A phenylalanine on a strand of the target, ribosome-binding factor A from Chitinophagia, offered its ring to both helices of a 65-residue minibinder. All structures and outcomes described here were predicted by a model, and none was checked by experiment.

Target sequence: MEENKRQKQVGQLIAEEMSDIFQKEGINIIEGGMVSISKVMVTPDLLEARVYLSFFKIKNATDLLHKITDRTGEWRKALGSRVKNQLRRIPNLTFYEDDTLDHVEKMNDIFKKIEEERISREALKENTGE

Starting binder: QREARKQRALRILAEKIEALIALYQELQKEINAAGGGDKALLAAQNAVWKELNKLMRQYNEVKRQ

Backbone model:
């Protein structure tokens, strides 16, 4: 189901504030490379926010993602200070590499395709009385 | 042809992003040398950061094609 207007507004707000937080902390530009926020997807209840990160010329993006994730409490606290007058509750944050999300979705699509083929074989088997 | 055109576009965008990262870092050195309070230097760096985010969005859009 597509995000509603409120989810999109909150996601955009969080993306903007997190970009500023990363810049203030000096983690946006690292060793000739860059970390940016591609998008933020918020659940319908507005209690969880999935922050997708893009890395440019980062030698070990997985390690950097891990380090960012280890500081989630710090990021949530900083976010809360910036948006407390705009949001009733500060969502929990989870960080993903944008490429990682695409990979998971591709794997899910492949799995769904395999399951659809299995279902089709089962339907054909029933029709032939097997 | 389409893959070659995509790779050319990615290369052009990457070169622009790399140049602006270098500018960002040079501005950071100047900001530090000035004691951190130079409003014009800070504004220039923030403008570079905003352009970097725009270019990164374009880069990712091309990469997904």
């Amino acid at each position: 189901m597509e995000e509603n207007k409120r989810q999109k507004q909150v996601g955009q707000l969080i993306a903007e504030e997190m970009s500023d937080i990363f810049q203030k902390e000096g983690i946006n530009i690292i060793e000739g490379g860059m970390v940016s926020i591609s998008k933020v997807m918020v659940t319908p209840d507005l209690l969880e926010a999935r922050v997708y990160l893009s890395f440019f010329k980062i030698k070990n993006a997985t390690d950097l993602l891990h380090k960012i994730t280890d500081r989630t409490g710090e990021w949530r606290k900083a976010l809360g200070s910036r948006v407390k007058n705009q949001l009733r509750r500060i969502p929990n944050l989870t960080f993903y590499e944008d490429d990682t999300l695409d990979h998971v979705e591709k794997m899910n699509d492949i799995f769904k395709k395999i399951e659809e083929e299995r279902i089709s074989r089962e339907a054909l088997k029933e029709n032939t009385g097997e | 042809q389409r893959e070659a055109r995509k790779q050319r576009a990615l290369r052009i965008l990457a070169e622009k992003i790399e140049a602006l990262i270098a500018l960002y870092q040079e501005l950071q050195k100047e900001i530090n040398a000035a004691g951190g309070g130079d409003k014009a230097l800070l504004a220039a760096q923030n403008a570079v950061w905003k352009e970097l985010n725009k270019l990164m969005r374009q880069y990712n859009e091309v990469k997904r094609q």

That ring, Phe56, lay against binder residues Ala14, Ile17, Glu18, Ile21, Met56 and Tyr59. The target's Met34 and Ile29 provided further nonpolar surface. Each step edited the baseline, meaning the best binder up to that point.

In the model, Ile17Phe was a loss for binding. Isoleucine on the first helix had rested on target Phe56; phenylalanine reached target Met34 as well, but the binder shifted position. The rigid ring may have been too bulky for the original fit.

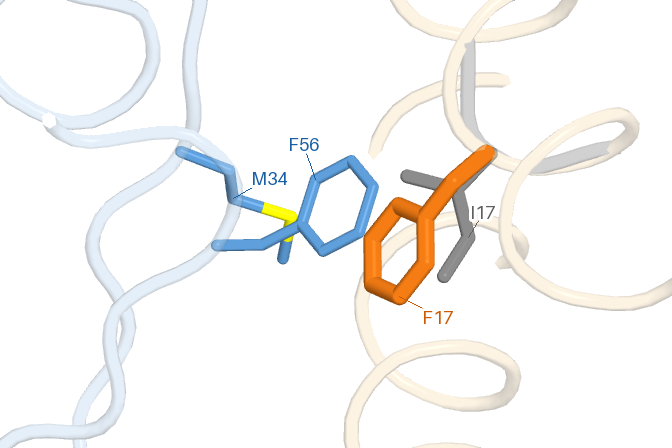
Ile17Phe by target Met34 and Phe56, with the old binder overlaid on the new pose, the old side chain gray, the new one orange and target residues blue. Here and below, any dashes link polar atoms that lie close in one sampled model; some don't hold up in repeat predictions, and the text doesn't count them.

Leu52Ile made the binder far inferior to the baseline in predicted binding. Leucine on the second helix had touched target Met34, whereas the variant could not be placed reliably. The two side chains are equal in size, so branching next to the backbone probably spoiled the packing or the helix.

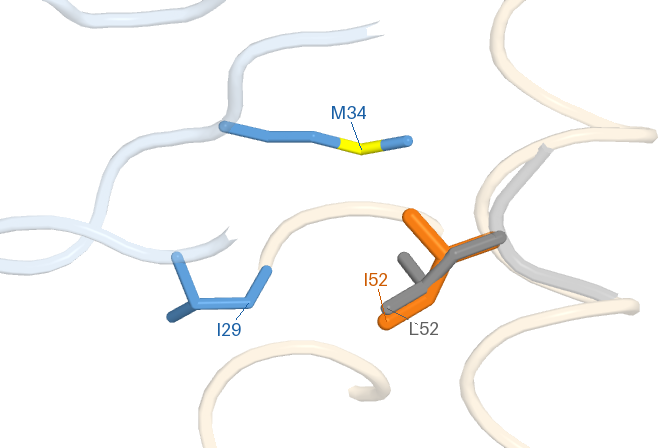
Leu52Ile, overlaid on the earlier pose, with target Ile29 and Met34.

In this model, Gln1Ser appeared to leave the binder better at binding, and it was carried forward. Neither residue at this chain end held a lasting target contact. Binder Arg64 gained packing against target Asp102, but the contacts did not explain how so remote an edit helped.

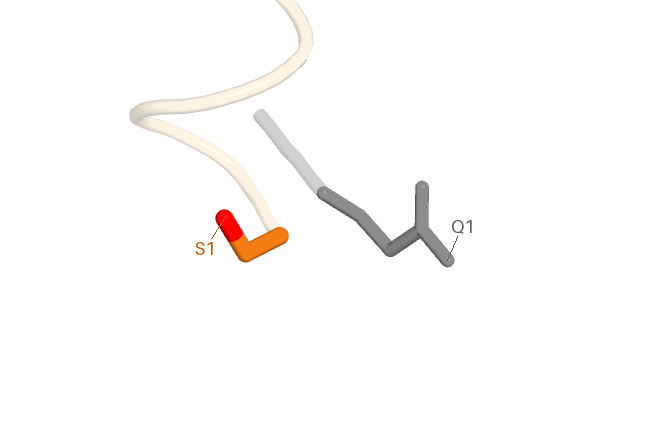
Gln1Ser, with no target residue close enough to draw.

Set against the new baseline, the Tyr24Asn and Tyr59Ile variant was predicted to bind far worse. Asn24 still touched target Ile29 but lacked tyrosine's hydrogen bond to target Asn28, perhaps for want of reach. Ile59 stayed on target Phe56, while binder Gln25 and Arg64 let go of target Ile29 and Asp102, respectively.

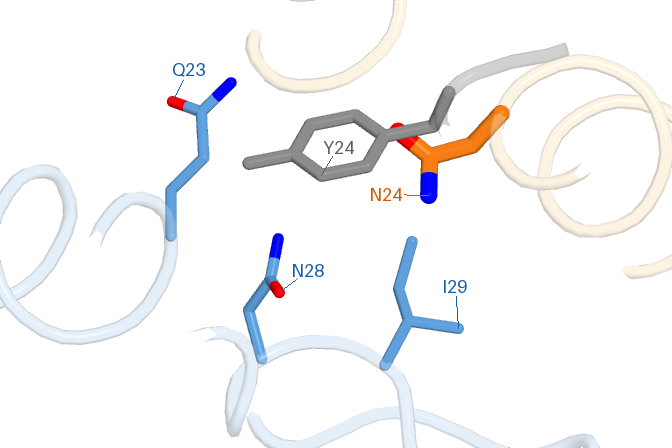
Tyr24Asn with target Gln23, Asn28 and Ile29.

Ile21His with Arg64Tyr was a large loss for computed binding. Ile21 had nestled among target Ile29, Gly33 and Phe56, whereas the more polar histidine met Met34. Tyr64 could not keep arginine's salt bridge to target Asp102. The binder moved, taking its Ala14, Ile17 and Glu18 off target Phe56 and bringing its first helix against target Met107.

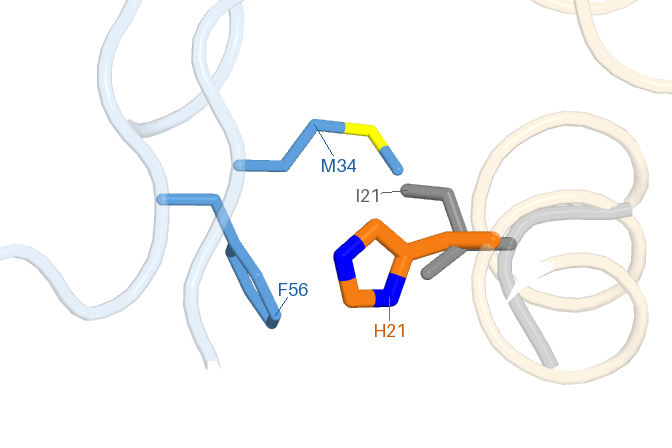
Ile21His with target Met34 and Phe56, the old binder overlaid on the new pose.

Gln25Glu and Asn53Gln made the binder superior in predicted binding, and both joined the baseline. Glu25 kept the contact with target Ile29 and added hydrogen bonds to the backbone of target Glu31 and Gly32; a carboxylate is a natural partner for a loop's exposed amides. Asn53 had only grazed target Met34 and Ser36, while the longer glutamine hydrogen-bonded to target Ser19. Either edit could have supplied the gain, which came although binder Arg64 left target Asp102.

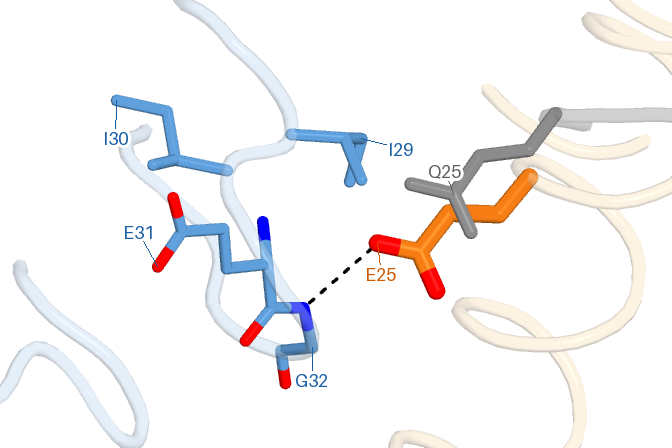
Gln25Glu beside the target loop from Ile29 to Gly32.

Tyr24Ala with Trp49Met appeared to leave the modelled binder much worse at binding. Alanine reached neither Asn28 nor Ile29 of the target. Met49 retained tryptophan's packing against target Gln23, Asn28 and Ile29 but missed Met34, and the binder's hydrogen bonds to target Glu31 and Ser19 disappeared. Removing both rings probably left this patch underfilled.

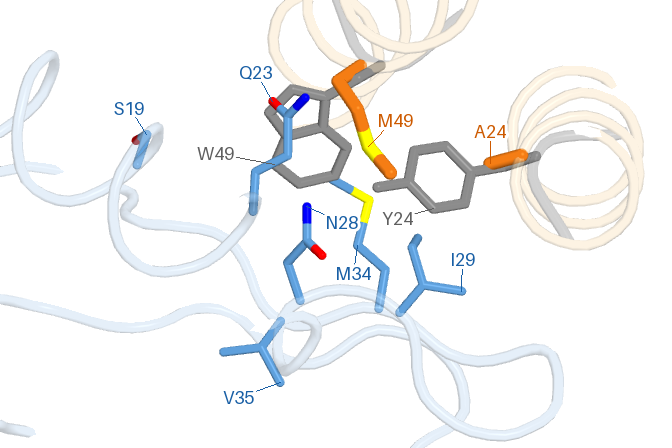
Trp49Met and Tyr24Ala with target Gln23, Asn28, Ile29 and Met34.

The Leu23Ile and Asn32Asp variant was about level with the baseline in computed binding and was not kept. Neither position engaged the target steadily before or after, which plausibly explained the indifference.

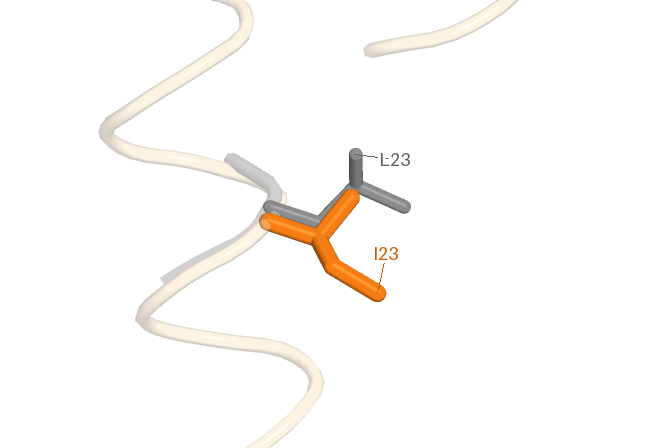
Leu23Ile, with no target residue in drawing range.

By prediction, Ile21Tyr with Lys63Tyr was a heavy loss for binding. Ile21 had fitted against target Ile29, Gly32, Gly33 and Phe56, while Lys63 had merely brushed target Leu101. The variant had no dependable bound arrangement, possibly because tyrosine was too large to sit so close to the target loop.

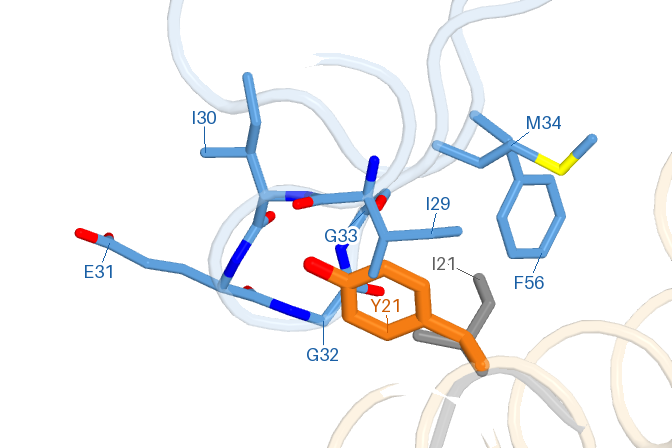
Ile21Tyr, overlaid on the earlier pose, with target Ile29, Gly32, Gly33 and Phe56.

Tyr24Leu and Asn46Tyr made the binder markedly inferior in modelled binding. Leucine preserved the contact with target Ile29 but had no hydroxyl to offer target Asn28. Asn46 had scarcely met target Gln23, whereas Tyr46 lay against target Asp20 and hydrogen-bonded to it. The new contacts apparently did not offset the losses, which included binder Trp49 leaving target Ile29 and binder Glu25 releasing target Glu31.

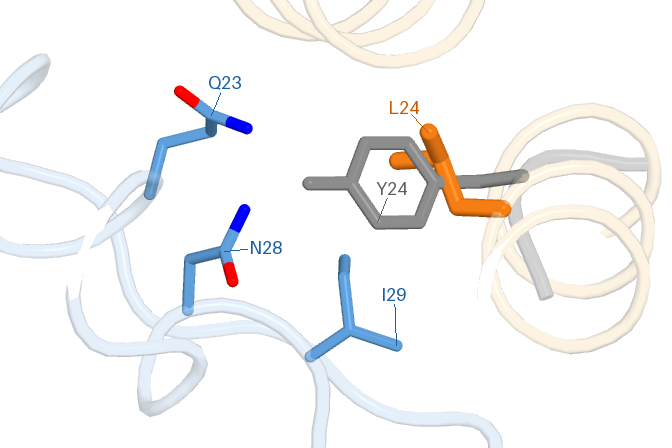
Tyr24Leu with target Gln23, Asn28 and Ile29.

In the next step, Ile17Met with Tyr59Arg left the binder better at binding in the model, and both were carried forward. Both positions still leaned on target Phe56, and binder Met56 gained contact with target Ser54. Flexible methionine can mould itself to a ring, and arginine can lie along an aromatic face, so either might have improved the fit.

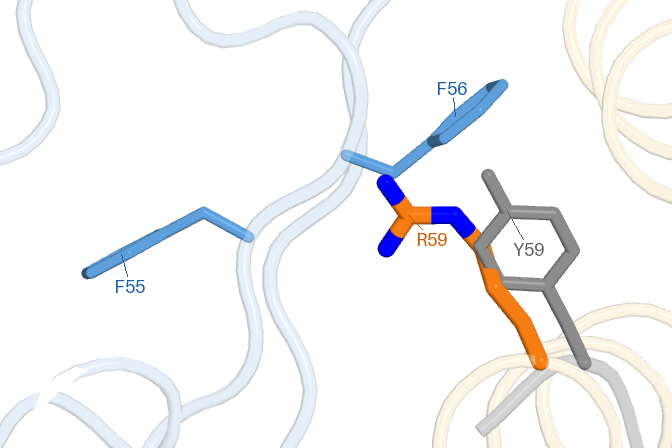
Tyr59Arg with target Phe55 and Phe56.

Compared with this baseline, the Ile21Ser and Trp49Gly variant was predicted to bind far less well. The edits stripped away side chains that together had covered target Ile29, Met34 and Phe56, along with tryptophan's hydrogen bond to target Gln23. No convincing complex emerged, probably because too much nonpolar surface had gone.

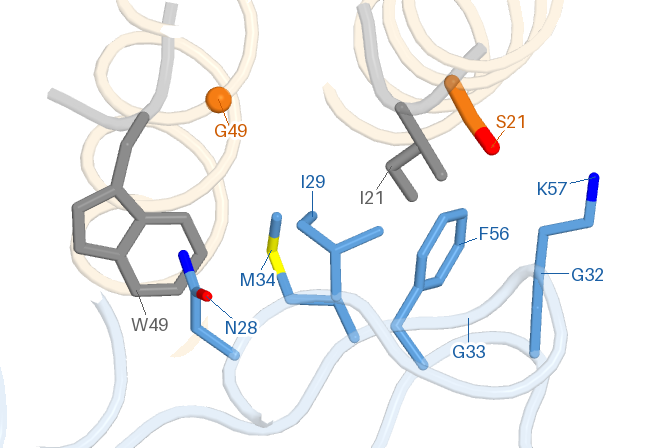
Trp49Gly and Ile21Ser with target Asn28, Ile29, Met34 and Phe56.

Ile21Tyr with Trp49Ser was a severe loss for predicted binding. Both original residues had pressed on target Ile29, and the variant's placement was too uncertain to assign contacts. A ring at binder position 21 seemingly could not stand in for the one removed at 49.

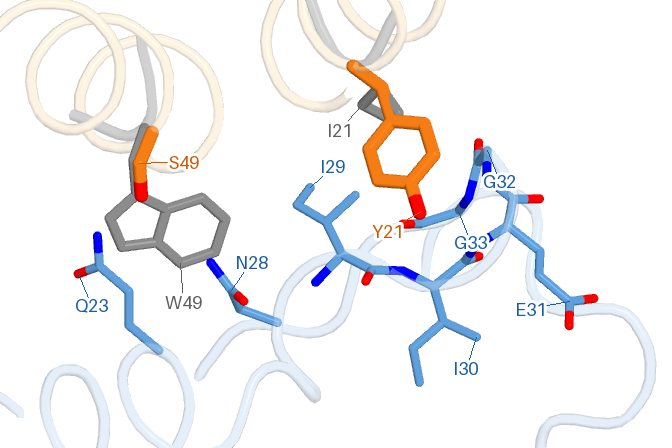
Ile21Tyr and Trp49Ser, overlaid on the earlier pose, with target Gln23 and the loop from Asn28 to Gly33.

In computed binding, Lys6Tyr and Glu25Phe put the binder far below the baseline. Position 6 had no stable target contact in either form. Phe25 gave up glutamate's packing against target Ile29 and its hydrogen bond to the Gly32 backbone, and the binder shifted, its Ile21 also leaving that glycine. This suggested that the target loop preferred a polar partner here.

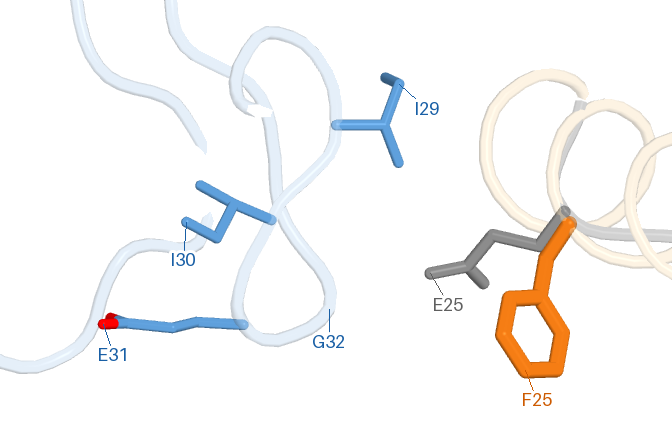
Glu25Phe beside target Ile29, Ile30, Glu31 and Gly32.

In this model, Ile21Glu with Leu52Tyr appeared to leave the binder much worse at binding. Ile21 had lain between the target loop and Phe56, and Leu52 on target Met34; the variant found no reliable position. A charge in a nonpolar site and crowding by tyrosine were both plausible causes.

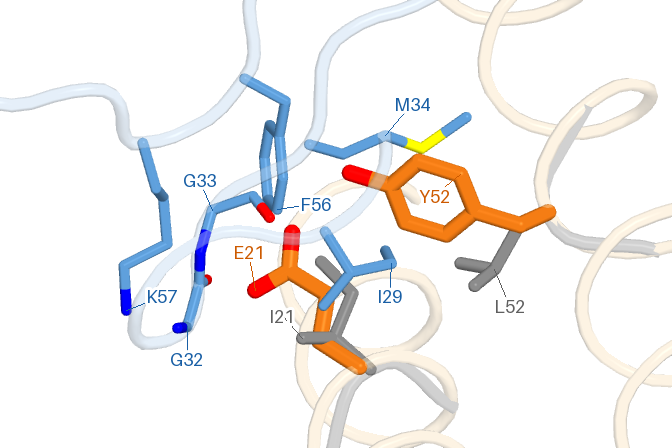
Ile21Glu and Leu52Tyr, overlaid on the earlier pose, with target Ile29, Met34 and Phe56.

The Ala43Ser and Glu61Ala variant was practically indistinguishable from the baseline in predicted binding, so the baseline stood. Neither position held the target before or after. Binder Trp49 lost its hydrogen bond to target Gln23, hinting that this bond was dispensable.

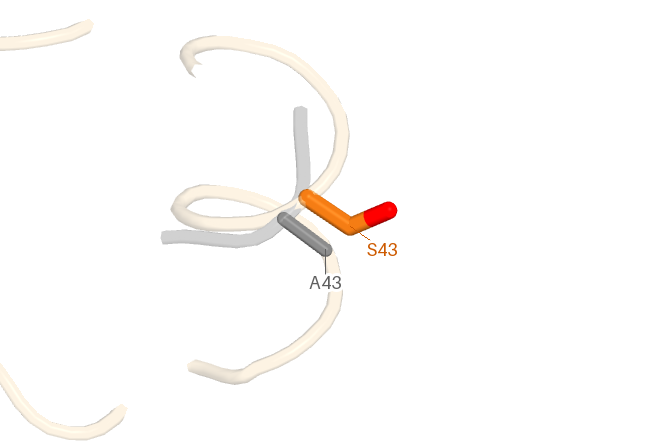
Ala43Ser, with no target residue near enough to show.

Ile21Tyr with Arg64Lys was a major loss for modelled binding. Ile21 had contacted the target loop and Phe56, and Arg64 had formed a salt bridge with target Asp98; no trustworthy arrangement replaced these contacts. Because lysine preserved the charge, tyrosine was the likelier cause.

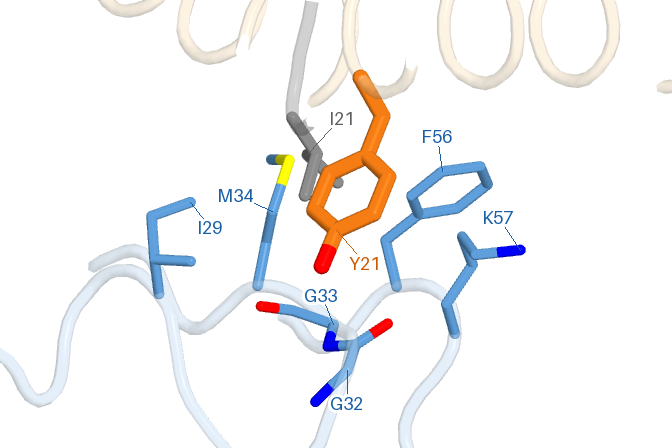
Ile21Tyr with target Ile29, Gly32, Gly33 and Phe56.

Tyr24His and Asn60Ser made the binder inferior to the baseline in predicted binding. Histidine stayed against target Ile29 without tyrosine's hydrogen bond to Asn28, and serine lost asparagine's bond to target Ser54. Both were perhaps too short. Binder Ile21 and Glu25 also parted from target Gly32.

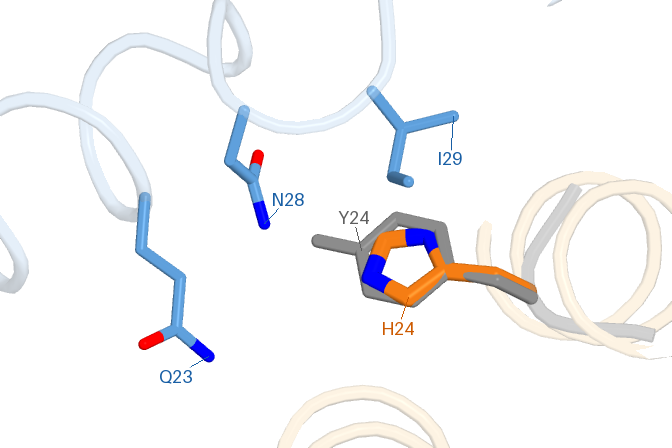
Tyr24His with target Gln23, Asn28 and Ile29.

The best design overall carried Gln1Ser, Ile17Met, Gln25Glu, Asn53Gln and Tyr59Arg. It was predicted to bind far better than the start, and its interface was modelled with confidence.

Final binder: SREARKQRALRILAEKMEALIALYEELQKEINAAGGGDKALLAAQNAVWKELQKLMRQRNEVKRQ

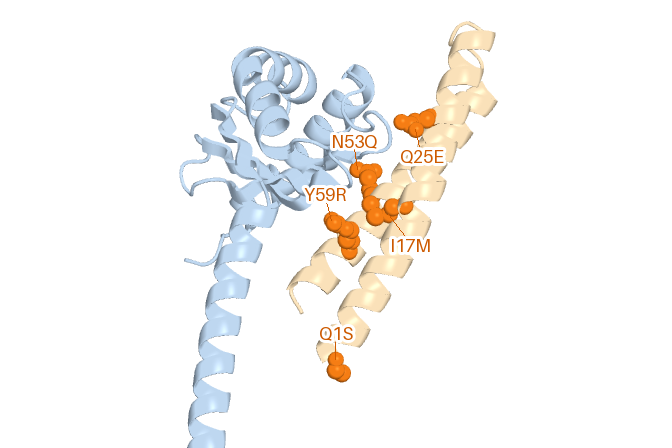
The whole final complex, with the target pale blue, the binder pale orange and side chains that differ from the start as orange spheres.

The predictions favored a closely fitted nonpolar cover over target Ile29, Met34 and Phe56, built from the binder's compact Ile21, broad Trp49, Leu52 and Met56. Around target Phe56 they favored a binder with flexible Met17 and Arg59, tried only as a pair. At the rim they favored polar side chains long enough to reach their target partners: Tyr24 to Asn28, Glu25 to the Gly32 backbone, Gln53 to Ser19 and Asn60 to Ser54. Binder Glu18 and Arg64 added salt bridges to target Lys57 and Asp98.

On the binder, single edits argued against phenylalanine at 17 and, strongly, isoleucine at 52. Paired edits, where the blame was less certain, argued against aromatic, polar or charged residues at 21, smaller residues at 49, phenylalanine at 25, and replacements at 24 that gave up the hydrogen bond to target Asn28.